# Side-chain preferences of a nanobody designed against YN1551_2990

The target is UPF0248 protein YN1551_2990 from Saccharolobus islandicus.

Target sequence: MKIKDAVNMIRWEYREKIDDYVIIIIDRLTENGLKEISFSELDAVDNNYLYLKSEENTVIPLHRVLMIKRKSDNALIWKR

Starting nanobody, numbered sequentially rather than by an antibody scheme: EVQLVESGGGVVQPGGSLRLSCAASGFTLDDSILYWYRQAAGIERELIASITFFGDTDYVDSVKGRFTISRDNSENTMYLQMNSLRAEDTGLYYCAAYDIRLARSITDLYWGQGTLVTVSS

Co-folded model of the target and the binder:
């Protein structure tokens, strides 16, 4: 399953528990190169980008997405 | 019990080469993001190389072209090949792993004890 389809499926199917899902991305600015993004921060996704609700309108290329996890049980939902 | 054990450090002349190894036990490296860090005296530990579970590598500019990170999942070990060593490469080298299934946060890394690399004449 492609990352866009996985993101959209989660946003639709688990919308009432969306705070439980996180996306882990590559981010060279962090000490270990990883950053966690809550699904509650997502505004939209297209074929190339994640769009965040942040006041800065942050855009994240999909190729930086490594995995999606559920926080409550630490389940690995999707990985590249 | 989870462990990472580095080996291969030592004293080498400038221009020389060393190969560091990091053997894992208690978990498999197959689904891990793997890292090499180094710490020189008076400086914070810095990330110098990483390799994802799908094989993409990244390096800090100061080591690009000289160092190569690799993984051998069948031996549950990762490596750092260090060529064209310089005095400024002297430091304590740590391996680290992010297990994508077991980690509870993005800062939840397994760490080795470190292996010393000294580059001097």
């Amino acid at each position: 399953m492609k990352i866009k389809d996985a993101v959209n499926m989660i946003r639709w199917e688990y919308r009432e528990k969306i705070d439980d899902y996180v996306i882990i991305i590559i981010d060279r600015l962090t000490e270990n190169g990883l950053k966690e993004i809550s699904f509650s921060e997502l505004d939209a996704v297209d074929n190339n980008y994640l769009y965040l609700k942040s006041e800065e309108n942050t855009v994240i290329p999909l190729h930086r997405v490594l995995m999606i996890k559920r926080k409550s049980d630490n389940a690995l939902i999707w990985k590249r | 019990e989870v462990q990472l054990v580095e080996s291969g450090g030592g004293v080498v002349q400038p221009g020389g080469s060393l190969r560091l190894s990091c053997a894992a036990s208690g978990f498999t490296l197959d689904d891990s993001i793997l890292y090499w860090y180094r710490q020189a005296a008076g400086i914070e530990r810095e990330l110098i190389a990483s390799i994802t579970f799908f094989g993409d590598t990244d390096y800090v500019d100061s080591v690009k072209g000289r160092f190569t990170i690799s993984r051998d999942n069948s031996e549950n070990t990762m490596y750092l090949q260090m060529n064209s060593l310089r005095a400024e490469d002297t430091g304590l080298y740590y391996c680290a792993a992010y297990d994508i299934r077991l980690a509870r946060s993005i800062t939840d890394l397994y760490w080795g004890q470190g292996t010393l690399v000294t580059v001097s004449s």

All structures and changes in binding described here are predictions, not measurements.

1. With Tyr98→Leu and Arg101→Tyr in the binder's CDR3, the complex is predicted to hold about as well as with the starting design, which remains the reference. Tyr98 rests against target Leu34 and Met67, whereas the smaller leucine only grazes them. Tyr101 keeps arginine's packing against target Leu76 and its backbone hydrogen bond to target Asn74.

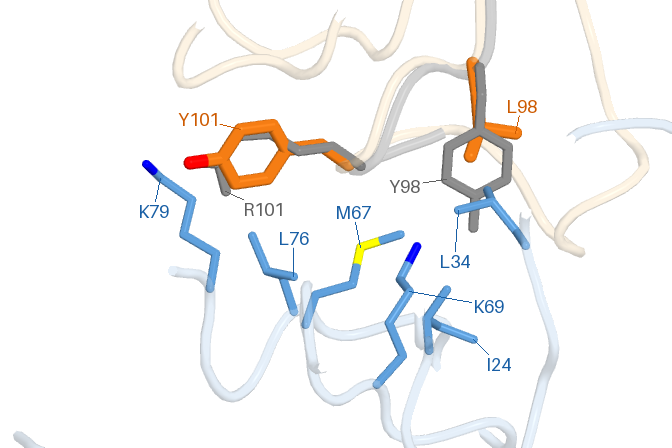
Tyr98→Leu and Arg101→Tyr near target Leu34, Met67 and Leu76, with old side chains in gray, new ones in orange and target residues in blue. These views use one predicted model apiece and draw its polar contacts as dashes; the text goes by what most predictions agree on, which may be fewer bonds.

2. Ile100→Met and Arg101→Trp are predicted to make the nanobody a looser binder than the reference, and are set aside. Methionine, like isoleucine, meets target Met67, Leu76 and Lys79, and tryptophan still lies against Leu76. Binder Leu102 loses its backbone hydrogen bond to target Asn74, perhaps because the loop sits differently, but neither edit can be blamed alone.

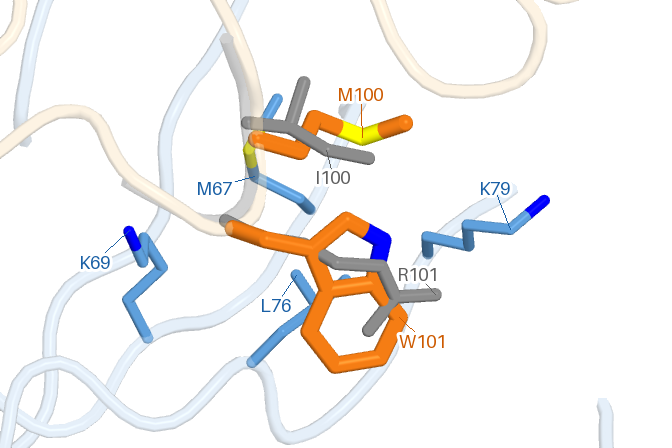
Ile100→Met and Arg101→Trp beside target Met67, Lys69, Leu76 and Lys79.

3. If Arg104→Tyr is made in CDR3, the variant is expected to match the reference. The ring packs against target Asn74, which arginine only brushes, and binder Arg45 gains a salt bridge to target Glu31. These added contacts bring no evident advantage, and the reference stands.

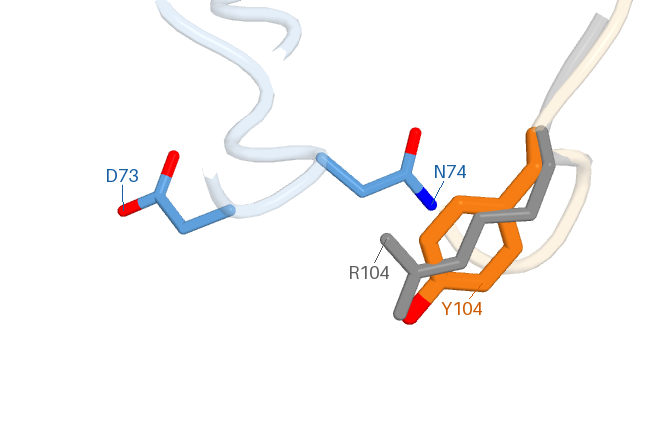
Arg104→Tyr beside target Asp73 and Asn74.

4. Against the target, the Asp99→Asn form is predicted to perform better than the reference, and replaces it. Neither side chain at this CDR3 position contacts the target consistently, and binder Asp31 loses its salt bridge to target Lys79, so the contacts do not explain the gain. Removing a negative charge while preserving shape may favor the loop's bound conformation.

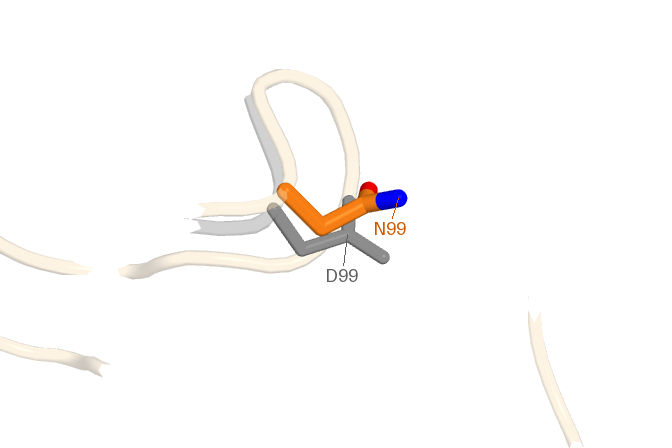
Asp99→Asn, with no target residue near enough to be drawn.

5. The net result of Phe53→Trp and Ile106→Val is improved predicted binding, and both enter the reference. In CDR2, Phe53 lies against target Leu66, Lys79 and Arg80. Tryptophan covers Leu66, Met67 and Lys79 and hydrogen-bonds to the Arg80 backbone, its indole offering a donor that phenylalanine lacks. In CDR3, the shorter Val106 retains target Ile24 and Leu34 but gives up Lys35 and Glu36. This round does not separate the two contributions.

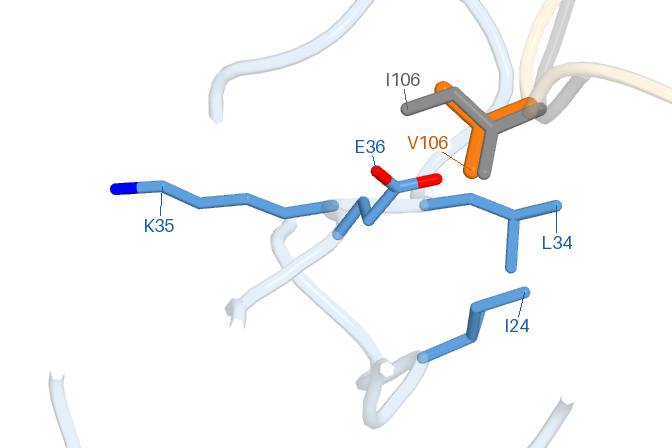
Ile106→Val among target Ile24, Leu34, Lys35 and Glu36.

6. What Arg104→Gln produces in the model is essentially unaltered binding, so arginine stays. In the current reference it packs against target Asn74, which glutamine scarcely reaches. The backbone bond from binder Leu102 to Asn74 also disappears, suggesting that its loss alone does not account for round 2.

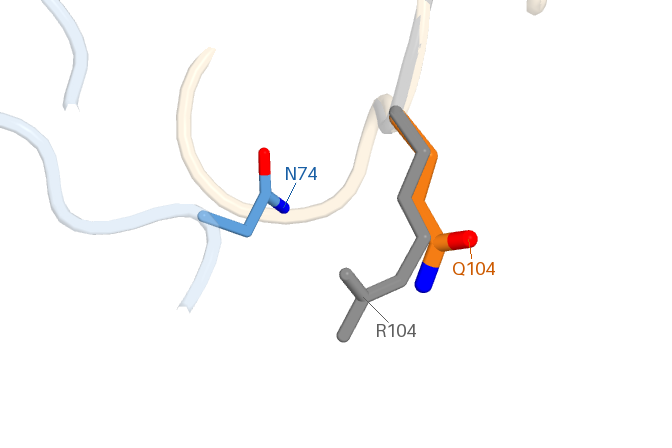
Arg104→Gln next to target Asn74.

7. With Asp56→Glu and Arg101→Tyr, the modelled complex stays about as stable as before, and neither edit is kept. In CDR2, Asp56 has no lasting target contact, and the longer glutamate only skims target Ile26. Tyr101 preserves the contacts with target Asn74 and Leu76, neither of which requires a positive charge.

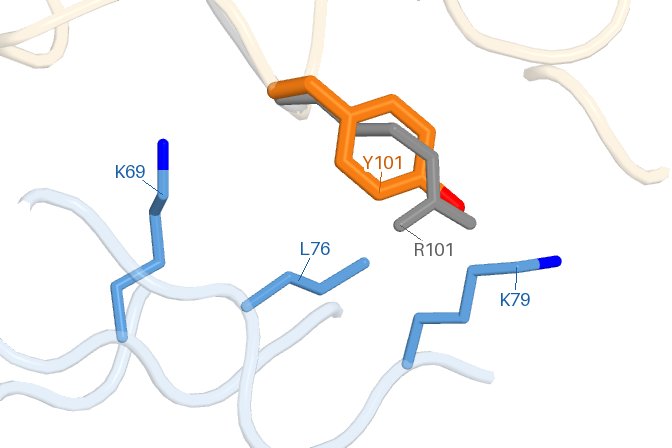
Arg101→Tyr near target Lys69, Leu76 and Lys79.

8. Asp30→Glu and Arg101→Tyr are predicted to leave the binder neither tighter nor looser than the reference, which is retained. Asp30, in CDR1, makes marginal contact with target Lys79, while glutamate finds no regular partner. The tyrosine ring again stands in for arginine against target Leu76.

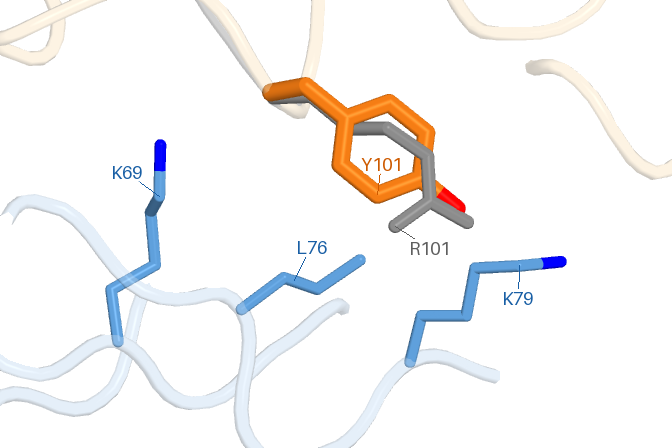
Arg101→Tyr shown with target Lys69, Leu76 and Lys79.

9. If Arg101→Leu is introduced alone, the variant is expected to equal the reference, which again stands. Leucine supplies a nonpolar surface for target Leu76, and the hydrogen bond to target Asn74 persists through the binder's main chain. Arginine's charge therefore appears dispensable.

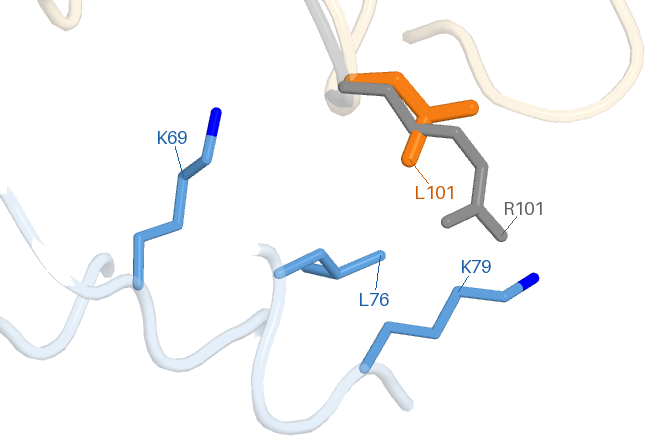
Arg101→Leu near target Lys69, Leu76 and Lys79.

10. Against the target, the form carrying Tyr98→Leu and Arg101→Tyr is computed to perform on a par with the reference, and is not adopted. Leu98 only brushes target Asn32, Leu34 and Met67, and binder Trp53 also loses Met67. Tyr101 adds a backbone hydrogen bond to target Lys69. The pair behaves as in round 1, despite the intervening edits.

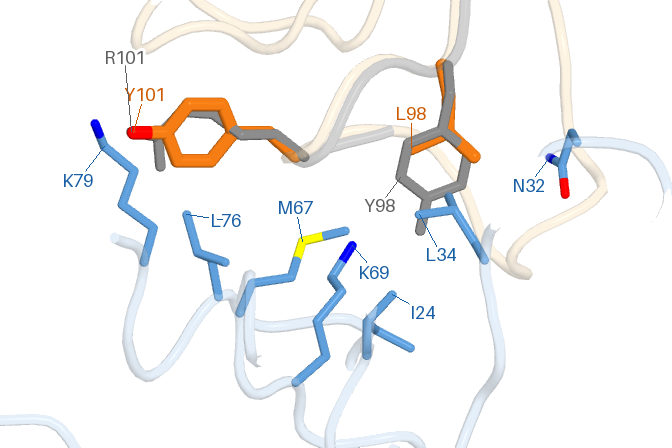
Tyr98→Leu and Arg101→Tyr among target Asn32, Leu34, Met67, Lys69 and Leu76.

11. The predicted result of Arg101→Asn is probably poorer binding, and the edit is dropped. The short, polar asparagine keeps the backbone bond to target Asn74 but no longer packs against target Leu76, while binder Leu102 loses its own bond to Asn74. Reduced nonpolar contact might contribute, although the contacts do not establish a cause.

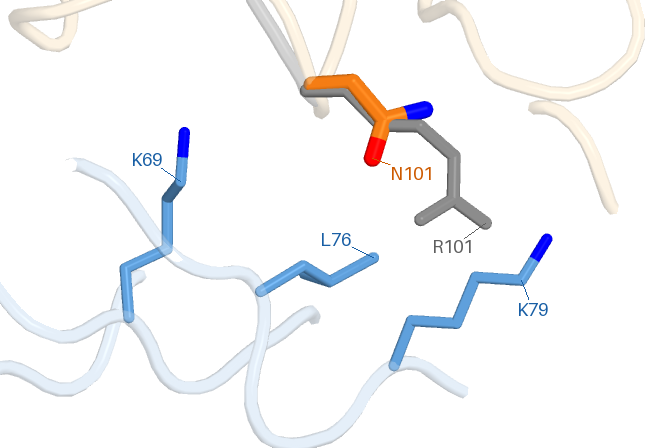
Arg101→Asn near target Lys69, Leu76 and Lys79.

12. What Arg104→Thr and Val106→Ile produce together is little change in predicted binding, leaving the reference in place. Threonine has only slight contact with target Asn74, whereas isoleucine extends the packing at position 106 to target Lys35 and Glu36. Binder Tyr37 also gains a hydrogen bond to the backbone of target Glu31. The effects may be small or may cancel.

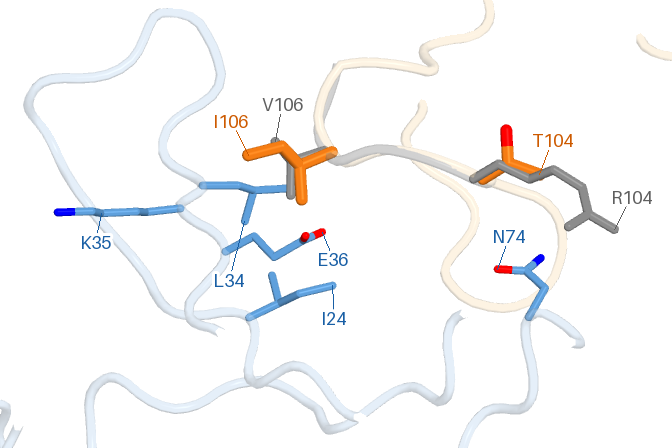
Arg104→Thr and Val106→Ile with target Ile24, Leu34, Lys35, Glu36 and Asn74.

13. With Tyr35→Gln and Arg101→Ala, the complex is expected to hold much as before, and the reference is unchanged. In CDR1, glutamine preserves tyrosine's hydrogen bond to the backbone of target Asn32 but not its packing, and binder Tyr37 gains a bond to that residue as Val106 loses one. Alanine gives up target Leu76, so losing that contact is an incomplete explanation for round 11.

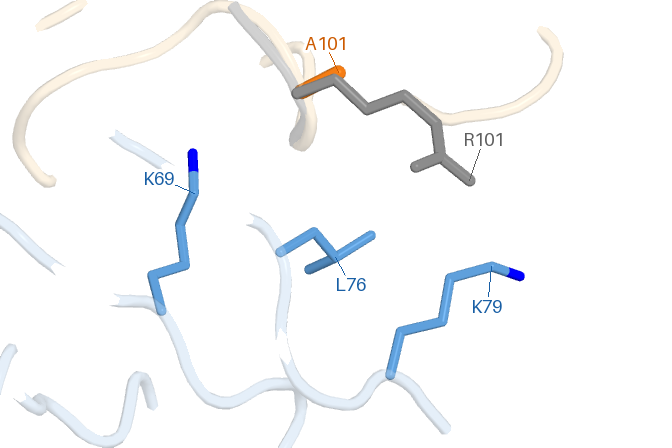
Arg101→Ala near target Lys69, Leu76 and Lys79.

14. Arg104→Val and Val106→Leu are predicted to make a looser binder than the reference, and are discarded. Val104 hardly meets target Asn74. Leu106 reaches target Lys35 and Glu36, but binder Trp53 loses target Met67 and binder Leu102 loses its bond to Asn74. Both losses also occur in neutral rounds, so the cause remains uncertain.

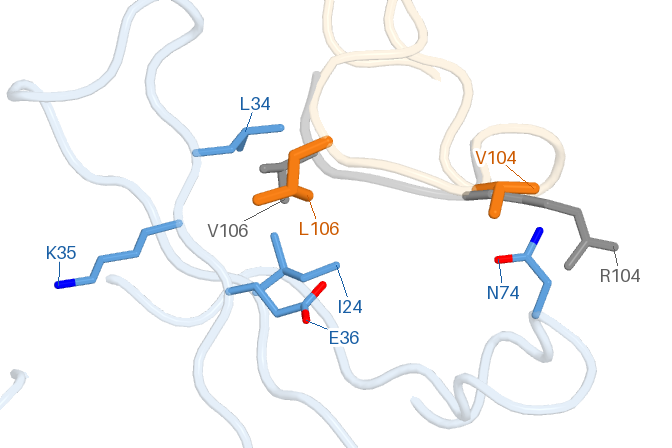
Arg104→Val and Val106→Leu with target Ile24, Leu34, Lys35, Glu36 and Asn74.

15. If Leu29→Val and Asp30→Glu are made in CDR1, the variant is expected to outperform the reference slightly, and both are carried forward. Position 29 has no stable target contact before or after, and position 30 loses its faint contact with target Lys79. Elsewhere, binder Val106 gains target Lys35 while binder Arg101 leaves target Leu76. The small benefit is presumably indirect.

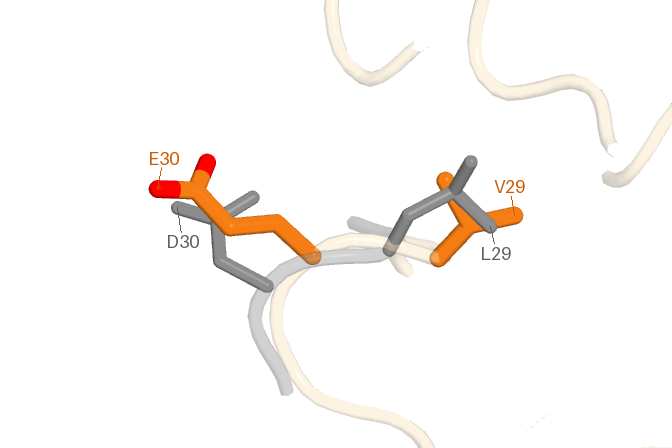
Leu29→Val and Asp30→Glu, with no target residue close enough to appear.

16. Against the target, the Val106→Ile form is predicted to perform worse than the reference, so valine stays. Valine now already reaches target Ile24, Leu34, Lys35 and Glu36, and isoleucine adds no partner. Its extra carbon may be awkward to accommodate here, although the neutral pair in round 12 suggests that the cost depends on the surrounding sequence.

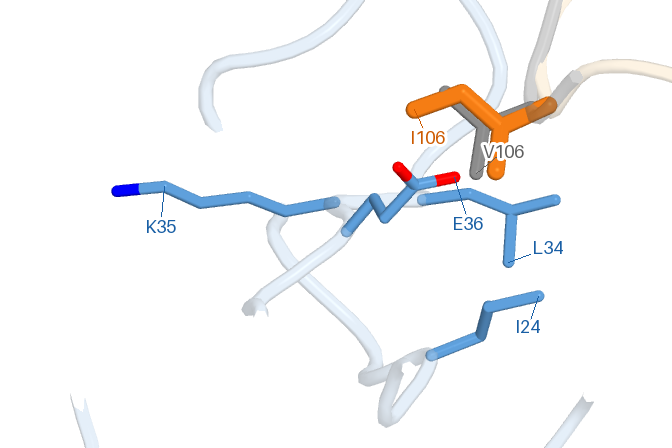
Val106→Ile among target Ile24, Leu34, Lys35 and Glu36.

17. On balance, Trp53→Tyr leaves predicted binding unaffected, and tryptophan is retained. Tyrosine still lies against target Met67 and Lys79, and hydrogen-bonds to the backbone of target Leu66 instead of Arg80. Either residue offers an aromatic face with a hydrogen-bond donor, which may be what suits this patch.

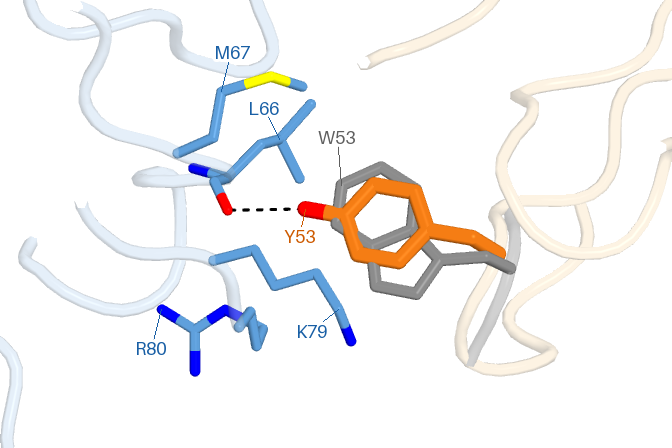
Trp53→Tyr beside target Leu66, Met67, Lys79 and Arg80.

18. What Tyr98→Leu produces on its own is essentially unaltered computed binding, and the reference stands. Contact with target Leu34 and Met67 again becomes marginal, and binder Val106 loses target Lys35 and Glu36. Together with rounds 1 and 10, this suggests that the ring matters less than its contacts imply.

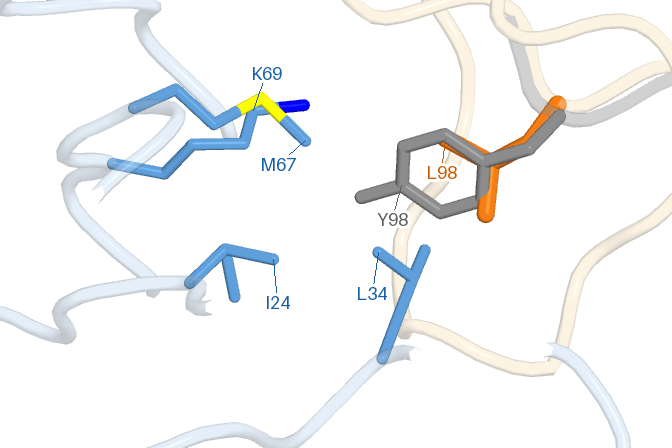
Tyr98→Leu near target Ile24, Leu34, Met67 and Lys69.

19. Owing to Phe54→Gln in CDR2, the complex is predicted to weaken, and phenylalanine is kept. Its ring lies against target Leu66 and Arg80, whereas glutamine retains only Arg80. A polar amide is a poor partner for leucine, so lost hydrophobic packing is the likely explanation.

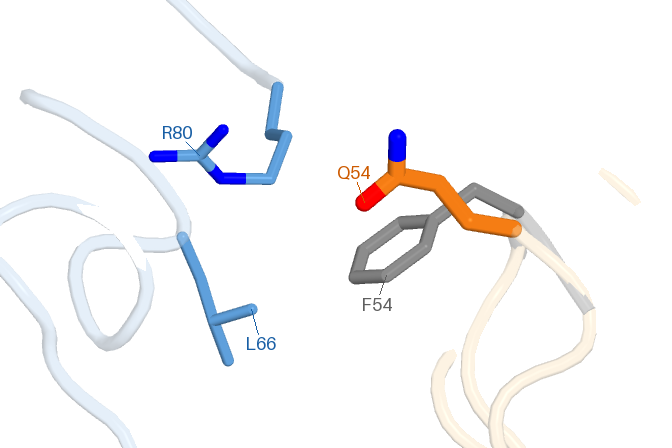
Phe54→Gln beside target Leu66 and Arg80.

The best design in the series is the reference established in round 15, carrying Leu29→Val, Asp30→Glu, Phe53→Trp, Asp99→Asn and Ile106→Val. It is predicted to bind far better than the starting nanobody, and its interface is modelled with confidence.

Final sequence: EVQLVESGGGVVQPGGSLRLSCAASGFTVEDSILYWYRQAAGIERELIASITWFGDTDYVDSVKGRFTISRDNSENTMYLQMNSLRAEDTGLYYCAAYNIRLARSVTDLYWGQGTLVTVSS

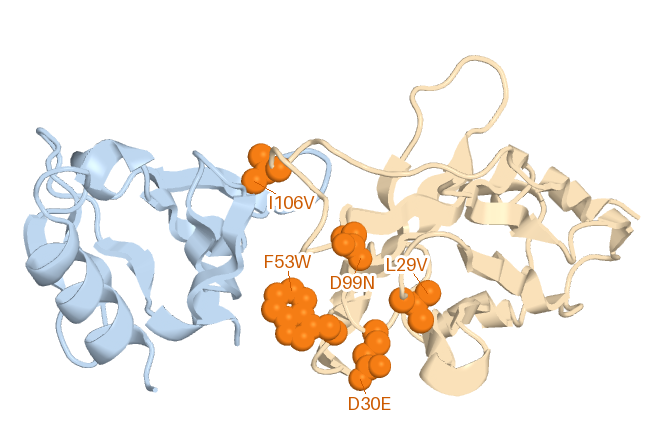
The final complex, with the target in pale blue, the binder in pale orange and side chains that differ from the start as orange spheres.

Taken together, the predictions favor a binder that covers the target's nonpolar strand residues and surrounds that packing with backbone hydrogen bonds. In CDR2, this means tryptophan or tyrosine at 53 and phenylalanine at 54, facing target Leu66, Met67, Lys79 and Arg80. In CDR3, it means Ile100 against target Met67, Leu76 and Lys79, a compact valine at 106 against target Ile24 and Leu34, and a main chain from 100 to 103 placed to bond with target Lys69 and Asn74. Binder Ile33, Leu47 and Asp58 meet target Leu34, Asn32 and Arg28 respectively, but their preferences are untested.

Away from direct contact, the predictions favor asparagine over aspartate at binder position 99 and, slightly, the pairing of Val29 with Glu30. Position 98 accepts leucine, and positions 101 and 104 tolerate varied side chains without gain. The choices to avoid are glutamine at 54, enlarging Val106 in the final design, Met100 combined with Trp101, Val104 combined with Leu106, and probably asparagine at 101.